The starting design is a minibinder of 83 residues, and its target is the ribosomal silencing factor RsfS from Pseudomonadota.

Target sequence: MKNPPILAEQQTALAKTTLDDRKAENIVAINLVGKSSMAEAMLIATGTSRTHVLSLAEYTMQALKEAGAQIHGVEGTENGEWVLIDTGDIIVHIFQEEARELYRLDRLWAVNFDEPTDDEQLDLTANL

Starting design: MSIIEILVEVLSKYLSPEETEELEKALKEFSSDSDSSFEEALKALYEALIYIRRKFKGSKNILYIYIKIFKEIRKLFKLLKKQ

Structure prediction before any mutation:
Amino acid sequence: MKNPPILAEQQTALAKTTLDDRKAENIVAINLVGKSSMAEAMLIATGTSRTHVLSLAEYTMQALKEAGAQIHGVEGTENGEWVLIDTGDIIVHIFQEEARELYRLDRLWAVNFDEPTDDEQLDLTANL
Amino acid sequence: MSIIEILVEVLSKYLSPEETEELEKALKEFSSDSDSSFEEALKALYEALIYIRRKFKGSKNILYIYIKIFKEIRKLFKLLKKQ
Repeated sequence: MKNPPILAEQQTALAKTTLDDRKAENIVAINLVGKSSMAEAMLIATGTSRTHVLSLAEYTMQALKEAGAQIHGVEGTENGEWVLIDTGDIIVHIFQEEARELYRLDRLWAVNFDEPTDDEQLDLTANL
Repeated sequence: MSIIEILVEVLSKYLSPEETEELEKALKEFSSDSDSSFEEALKALYEALIYIRRKFKGSKNILYIYIKIFKEIRKLFKLLKKQ
């Protein structure tokens, strides 16, 4: 009999802890329930270099697999500027800082219950 | 030409006709539900790419596609702002 599947909340907590233990920066967890059907949560974190991003991705995938989560897809490991890990229940993004600032993925979905989403309009043309 | 039509045309370069058809349906559904902004179109694009990756078992590089479209759309907005 296989172990029961781990819940999205448990996957989020494990991934967040793994990223933190491995010195990822600016870790954000976004609740997608009620906002998107693609996943229950999205994690976004920053690595300080290409090598650090790849290491963060490897440790996170390993921790999730060992806990019984399924890895449905992994992308971006070729260049290490932006890595995506999809478990089906959560999606983990690991960026180098420049890529995180350019694509502003966390601004597209981020809602803070106690803070405004951003007093500035999300303006993806700001760097033109 | 609407932003959805532009997205579909560009995406067809990276997807099969079958995948493109499914993506277009998903994008049109998301767009018709609200006042679309550039940011809302990007969210819909991201969700549609995740859907396509999960639905079609072939290897898909959805980050590459997203990055390409993001850059193409930014160039278009830059040209329009010069007017």

The binder presents its third and fourth helices. From the third, Tyr46 sits among target Met38, Met42, His93, Leu105 and Trp109, while Arg53 and Arg54 form salt bridges with target Glu75 and Asp86. The fourth lies along target Trp82, Leu102 and Tyr103. All structures and outcomes here are computed, not measured. Each step makes substitutions in the incumbent, the best binder so far.

## Step 1: L63A/Y66D/K81Q

Binder Leu63 contacts target Glu75, Trp82, Val83 and Leu84, Tyr66 rests against Trp82, and Lys81 grazes Thr125. Predicted binding moves downward relative to the incumbent. The pose shifts, and Ala63 and Asp66 only brush the target. Lost nonpolar cover around Trp82 is a likely cause.

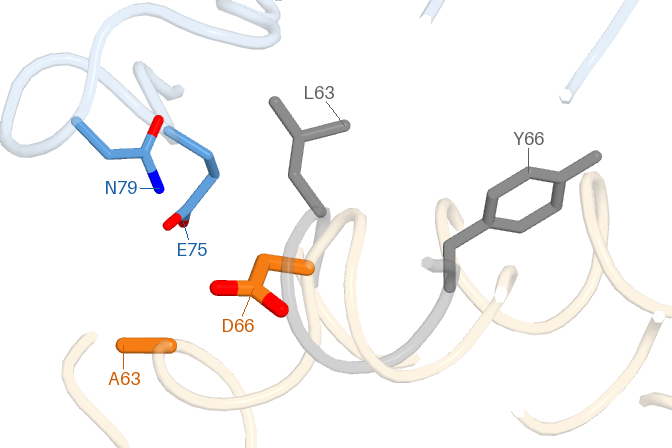
L63A/Y66D near target Glu75 and Asn79, with old side chains gray, new ones orange and target residues blue. Throughout, dashed lines are the polar contacts of just the one model drawn; the text goes by what most predictions agree on, which may be fewer bonds.

## Step 2: I3L/N61S/K78E

Binder Ile3 makes no lasting contact, Asn61 brushes target Glu75, and Lys78 meets Leu128. The predicted outcome is essentially unchanged affinity. Ser61 hydrogen-bonds to Glu75, while several contacts with the target's tail disappear, suggesting minor or offsetting effects.

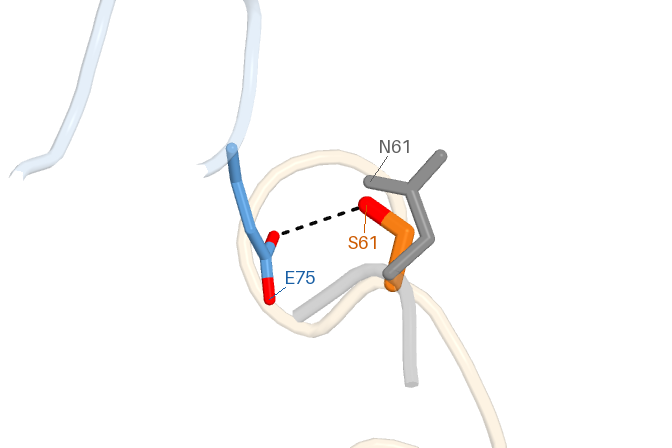
N61S beside target Glu75.

## Step 3: F38I/I62T/F70L

Binder Phe38 touches target Leu124, Ile62 adjoins Glu75, and Phe70 spans Leu102, Tyr103 and Leu124. The modelled interaction suffers. Thr62 adds a hydrogen bond to Glu75, but Ile38 loses contact and Leu70 keeps only Tyr103. The smaller side chains probably cover this nonpolar patch less well.

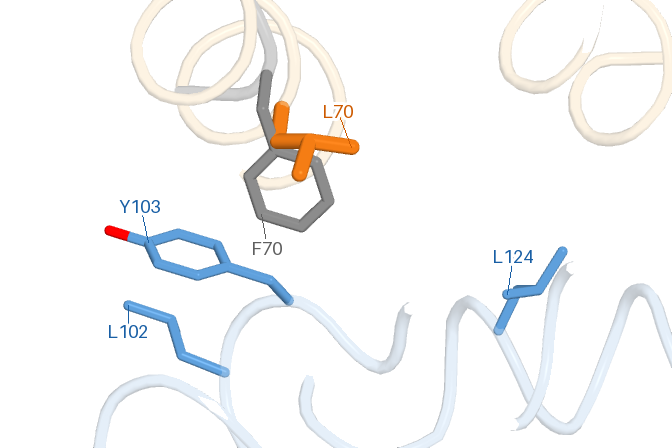
F70L with target Leu102, Tyr103 and Leu124.

## Step 4: K81Y

Binder Lys81 only skims target Thr125. The model expects binding to hold. Tyr81 finds no stable partner, so its ring apparently adds nothing.

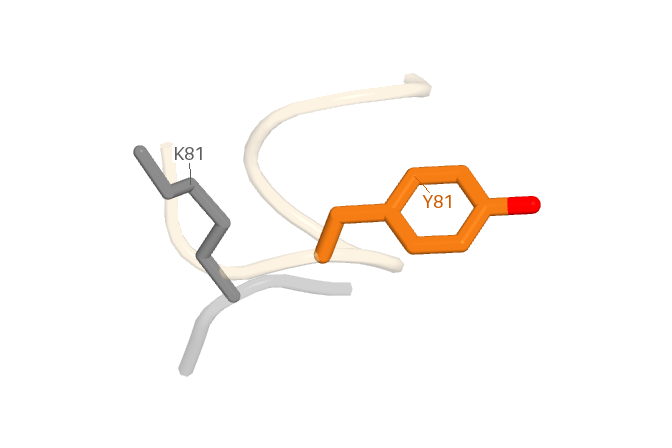
K81Y, with no target residue close enough to draw.

## Step 5: E47D

Binder Glu47 hydrogen-bonds to target Ser36 and lies against Met38 and Trp109. Shortening it leaves the predicted grip much the same. Asp47 loses Trp109 but retains Met38 and the hydrogen bond, which may be enough.

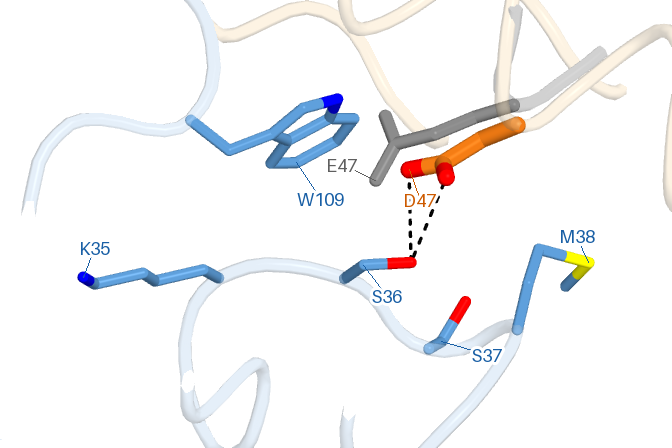
E47D with target Ser36, Met38 and Trp109.

## Step 6: L15Y

Binder Leu15 lies in a loop without lasting target contact. Per the model, binding moves upward, and this variant becomes the incumbent. Tyr15 makes no lasting contact either, so the interface does not explain the gain.

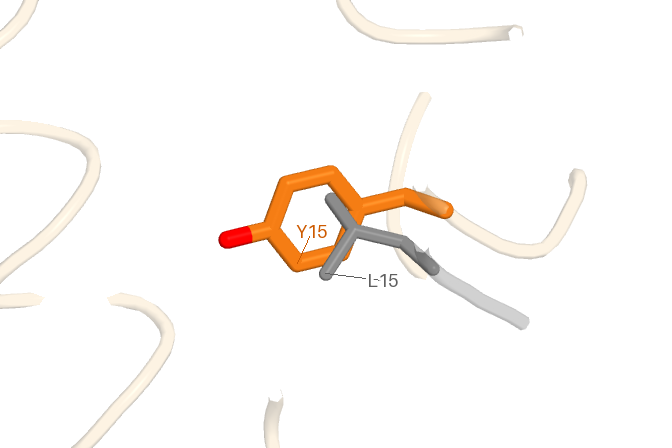
L15Y, with no target residue within drawing range.

## Step 7: Y46D/R53E/K60Y

Binder Tyr46 contacts target Met38, Met42 and Trp109 and hydrogen-bonds to His93. Arg53 pairs with Glu75, which Lys60 grazes. The prediction is a large loss of affinity, and the binder cannot be placed reliably. Plausibly, Asp46 brings charge into a largely nonpolar pocket while Glu53 repels Glu75.

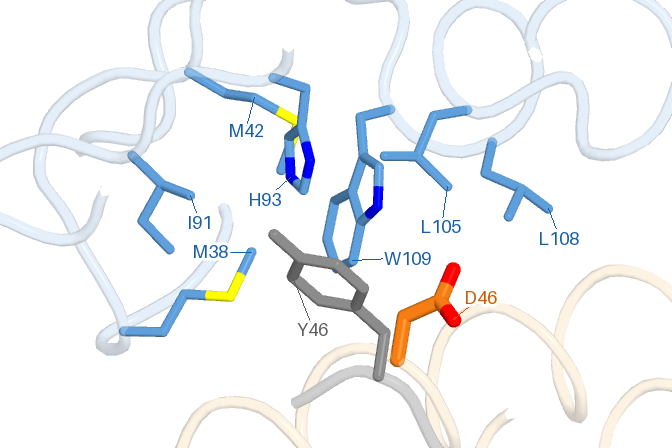
Y46D overlaid on the earlier pose, among target Met38, Met42, His93 and Trp109.

## Step 8: D35T

Binder Asp35 is a loop residue with no regular target partner. The modelled interaction is essentially unaffected. Thr35 also stays clear, so this charge seems dispensable.

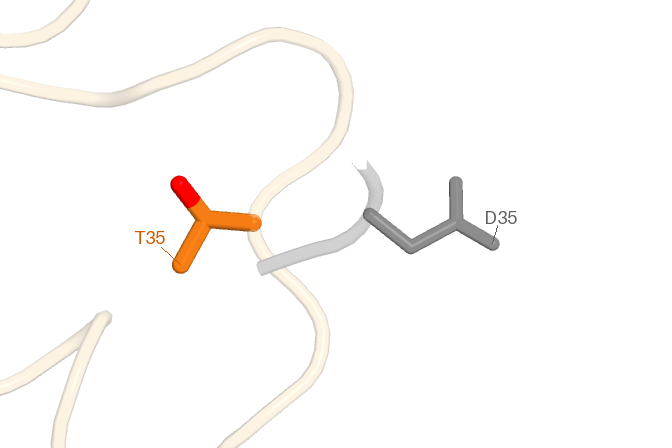
D35T, with no target residue near enough to show.

## Step 9: L42Y/E47A/R53Q

Binder Leu42 meets target Leu108, Glu47 engages Ser36, Met38 and Trp109, and Arg53 pairs with Glu75. The model expects binding to fall sharply. Tyr42 adds contact with Leu124, but Ala47 retains only Met38, and Gln53 offers Glu75 a neutral hydrogen bond. Losing both the Ser36 bond and the salt bridge may explain the drop.

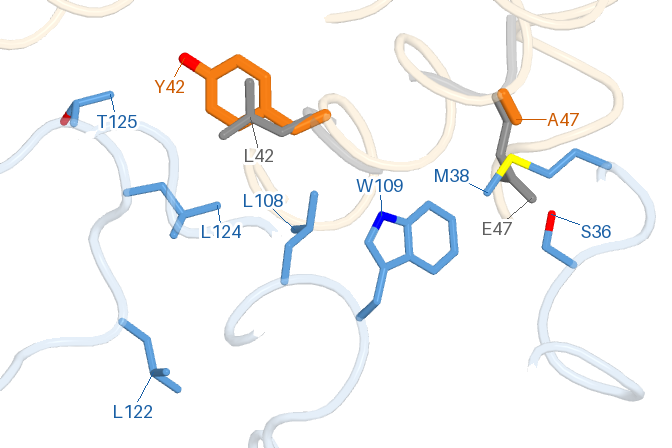
E47A/L42Y with target Ser36, Met38, Leu108, Trp109 and Leu124.

## Step 10: R53W/N61E/R74I

Binder Arg53 bridges to target Glu75, Asn61 skims Glu75 and Glu78, and Arg74 touches Leu128. Together the substitutions greatly loosen the predicted grip. Trp53 spreads over Gly73, Val74, Glu75, Leu84 and Asp86, and Ile74 adds Leu124, but Glu61 sits near Glu78. Extra contact apparently cannot offset a less positive binder facing an acidic surface.

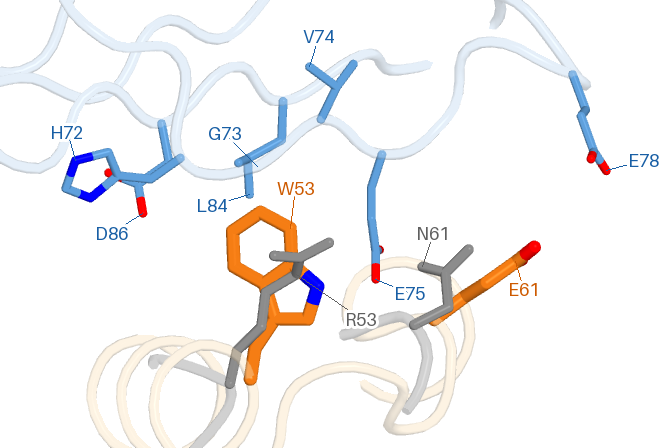
R53W/N61E with target Glu75, Glu78, Leu84 and Asp86.

## Step 11: Y66K/I67T/R74M

Binder Tyr66 and Ile67 flank target Trp82, Ile67 also meets Tyr103, and Arg74 touches Leu128. Computed binding moves steeply downward. Lys66 reaches both aromatic residues, Thr67 only grazes Tyr103, and Met74 keeps Leu128. More polar side chains probably suit this aromatic patch poorly.

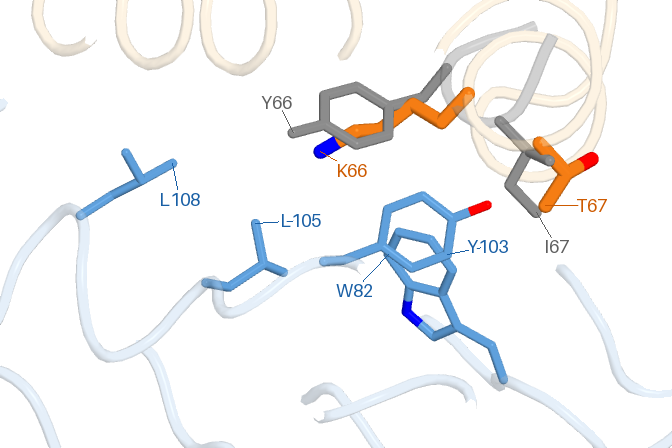
Y66K/I67T with target Trp82, Tyr103 and Leu105.

## Step 12: E40D

Binder Glu40 has no persistent target contact. The predicted outcome is no appreciable change in affinity. Asp40 preserves the charge and likewise remains unengaged.

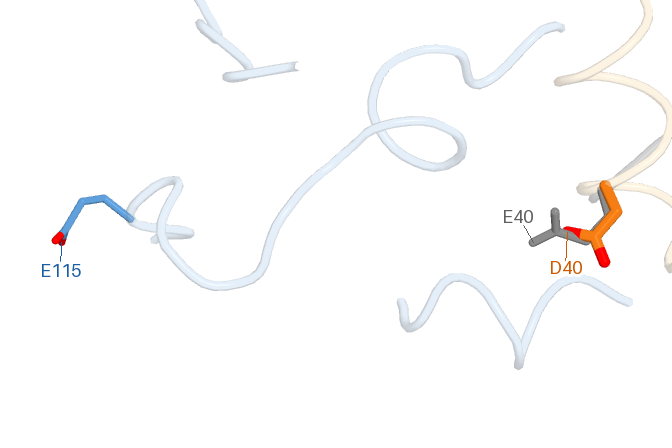
E40D near target Glu115.

## Step 13: Y46E/R54A/I62M

Binder Tyr46 fills the pocket by target His93, Arg54 bonds to Asp86 and the Met38 backbone, and Ile62 adjoins Glu75. The modelled interaction suffers badly, and no dependable pose emerges. An acid in the pocket and the loss of the Asp86 salt bridge are both plausible causes.

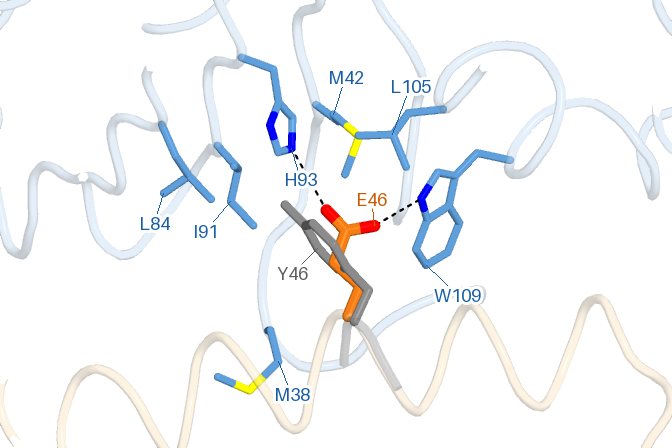
Y46E with target Met38, Met42, His93 and Trp109.

## Step 14: F38N/Y66Q/K78R

Binder Phe38 touches target Leu124, Tyr66 meets Trp82, and Lys78 contacts Thr125 and Leu128. The model expects binding to fall a long way. Asn38 merely brushes Thr125, Gln66 stays against Trp82, and Arg78 hydrogen-bonds to the Leu128 backbone. Trading two rings for amides likely sacrifices nonpolar burial.

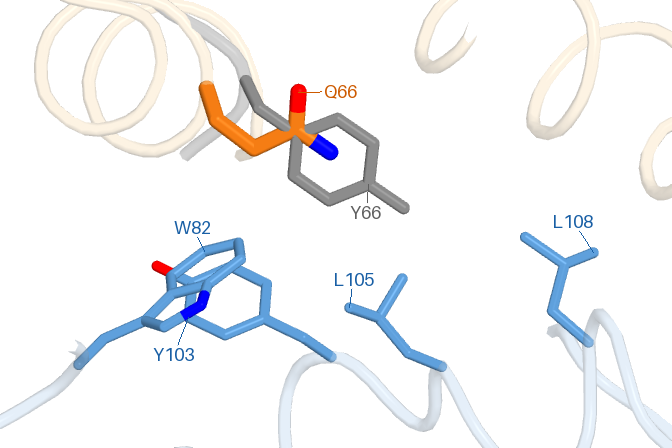
Y66Q with target Trp82, Tyr103 and Leu105.

## Step 15: R53V

Binder Arg53 lies along target Glu75 and pairs with its charge. Valine here loosens the predicted grip. Val53 makes no lasting contact, and this lone substitution suggests that arginine's reach and charge contribute.

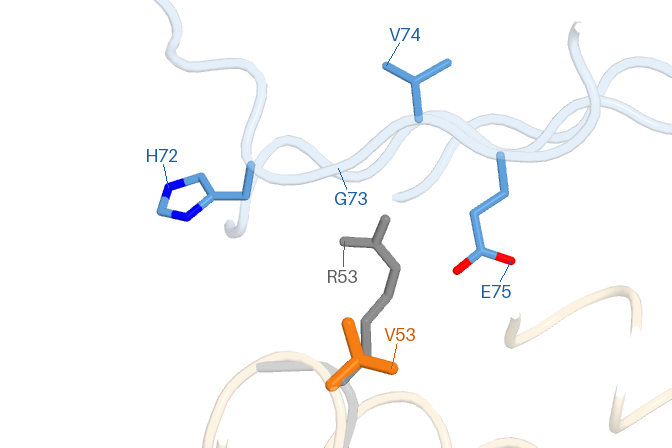
R53V with target Gly73, Val74 and Glu75.

## Step 16: L42M/I62M/I67A

Binder Leu42 meets target Leu108, Ile62 touches Glu75 and bonds to it through the backbone, and Ile67 contacts Trp82 and Tyr103. Per the model, binding moves upward, giving a new incumbent. Met42 only grazes Leu108, Met62 keeps the backbone bond and reaches Leu84, and Ala67 retains Tyr103. Binder Glu47 and Arg53 gain hydrogen bonds to target Trp109 and the Val74 backbone, respectively. The helices may seat better, but no single substitution can be credited.

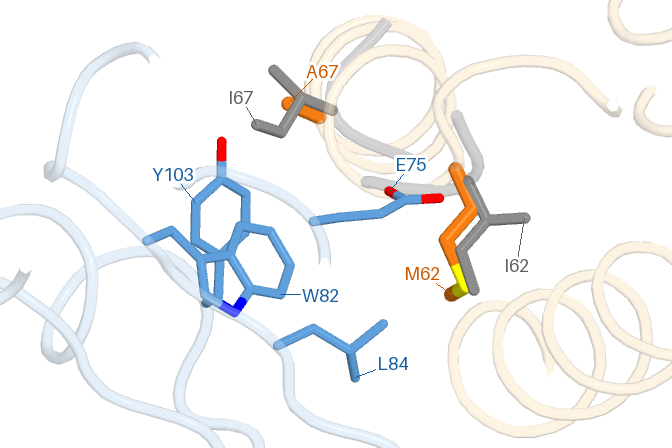
I62M/I67A with target Glu75, Trp82, Leu84 and Tyr103.

## Step 17: E19Q/Y66F/I73V

Binder Tyr66 now contacts target Trp82, Tyr103 and Leu105, while Glu19 and Ile73 lack regular partners. The predicted outcome is a loss of affinity. Phe66 keeps Trp82 and Leu105 but loses Tyr103. The hydroxyl may matter, although the other substitutions could act through the binder's fold.

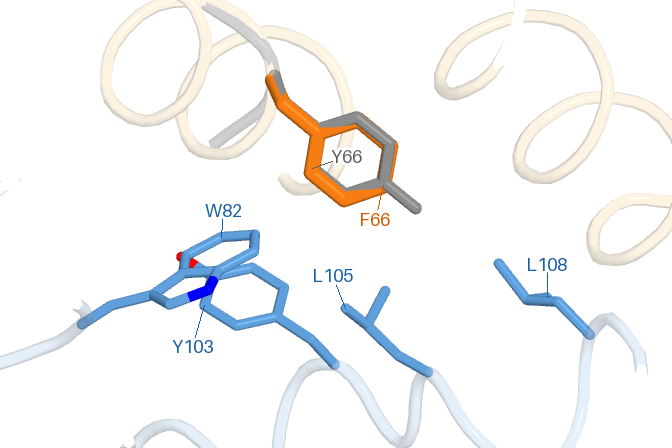
Y66F with target Trp82, Tyr103 and Leu105.

## Step 18: N61S

Binder Asn61 lightly touches target Glu75. The modelled interaction is largely unaffected. Ser61 again hydrogen-bonds to Glu75, perhaps gaining little over the water it displaces.

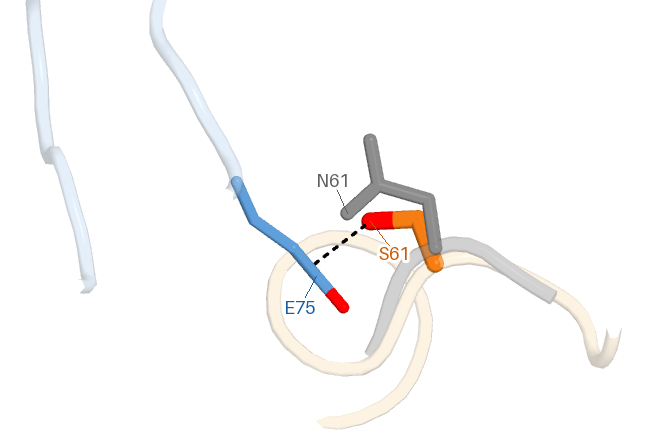
N61S next to target Glu75.

## What the target favors

The best design, from step 16, carries L15Y/L42M/I62M/I67A. Its interface is confidently modelled, and it is predicted to bind far better than the start.

Final design: MSIIEILVEVLSKYYSPEETEELEKALKEFSSDSDSSFEEAMKALYEALIYIRRKFKGSKNMLYIYAKIFKEIRKLFKLLKKQ

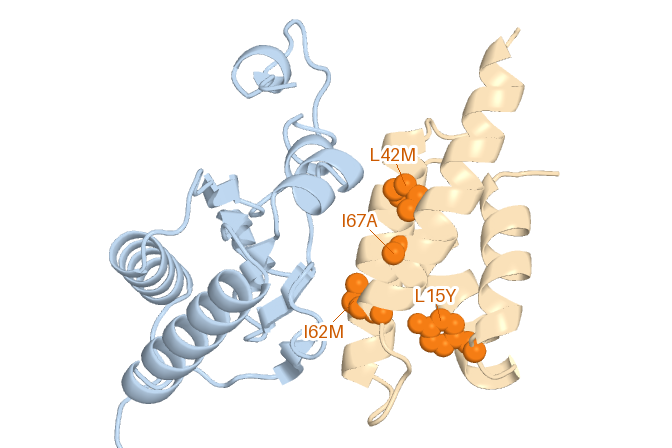
The final complex, with the target pale blue, the binder pale orange and the changed side chains as orange spheres.

The predictions favor an aromatic residue at binder position 46, in the pocket around target Met38, His93 and Trp109, and arginines at 53 and 54, opposite Glu75 and Asp86. At 47, either glutamate or aspartate can bond to target Ser36. Binder Leu63, Tyr66 and Phe70 supply large side chains for the surface around target Trp82, Leu84, Leu102 and Tyr103, and the best combination has methionine at 42 and 62 and alanine at 67. Tyrosine at 15 is favored for reasons the contacts leave unexplained.

The predictions discourage acids at 46, replacing Arg53 or Tyr66, and shrinking the nonpolar side chains at 38, 63 and 70. Of these warnings, only the one for Arg53 has support from a lone substitution. Extra hydrogen bonds at the rim bring no evident predicted benefit, whereas the best design keeps both its aromatic contacts and its salt bridges.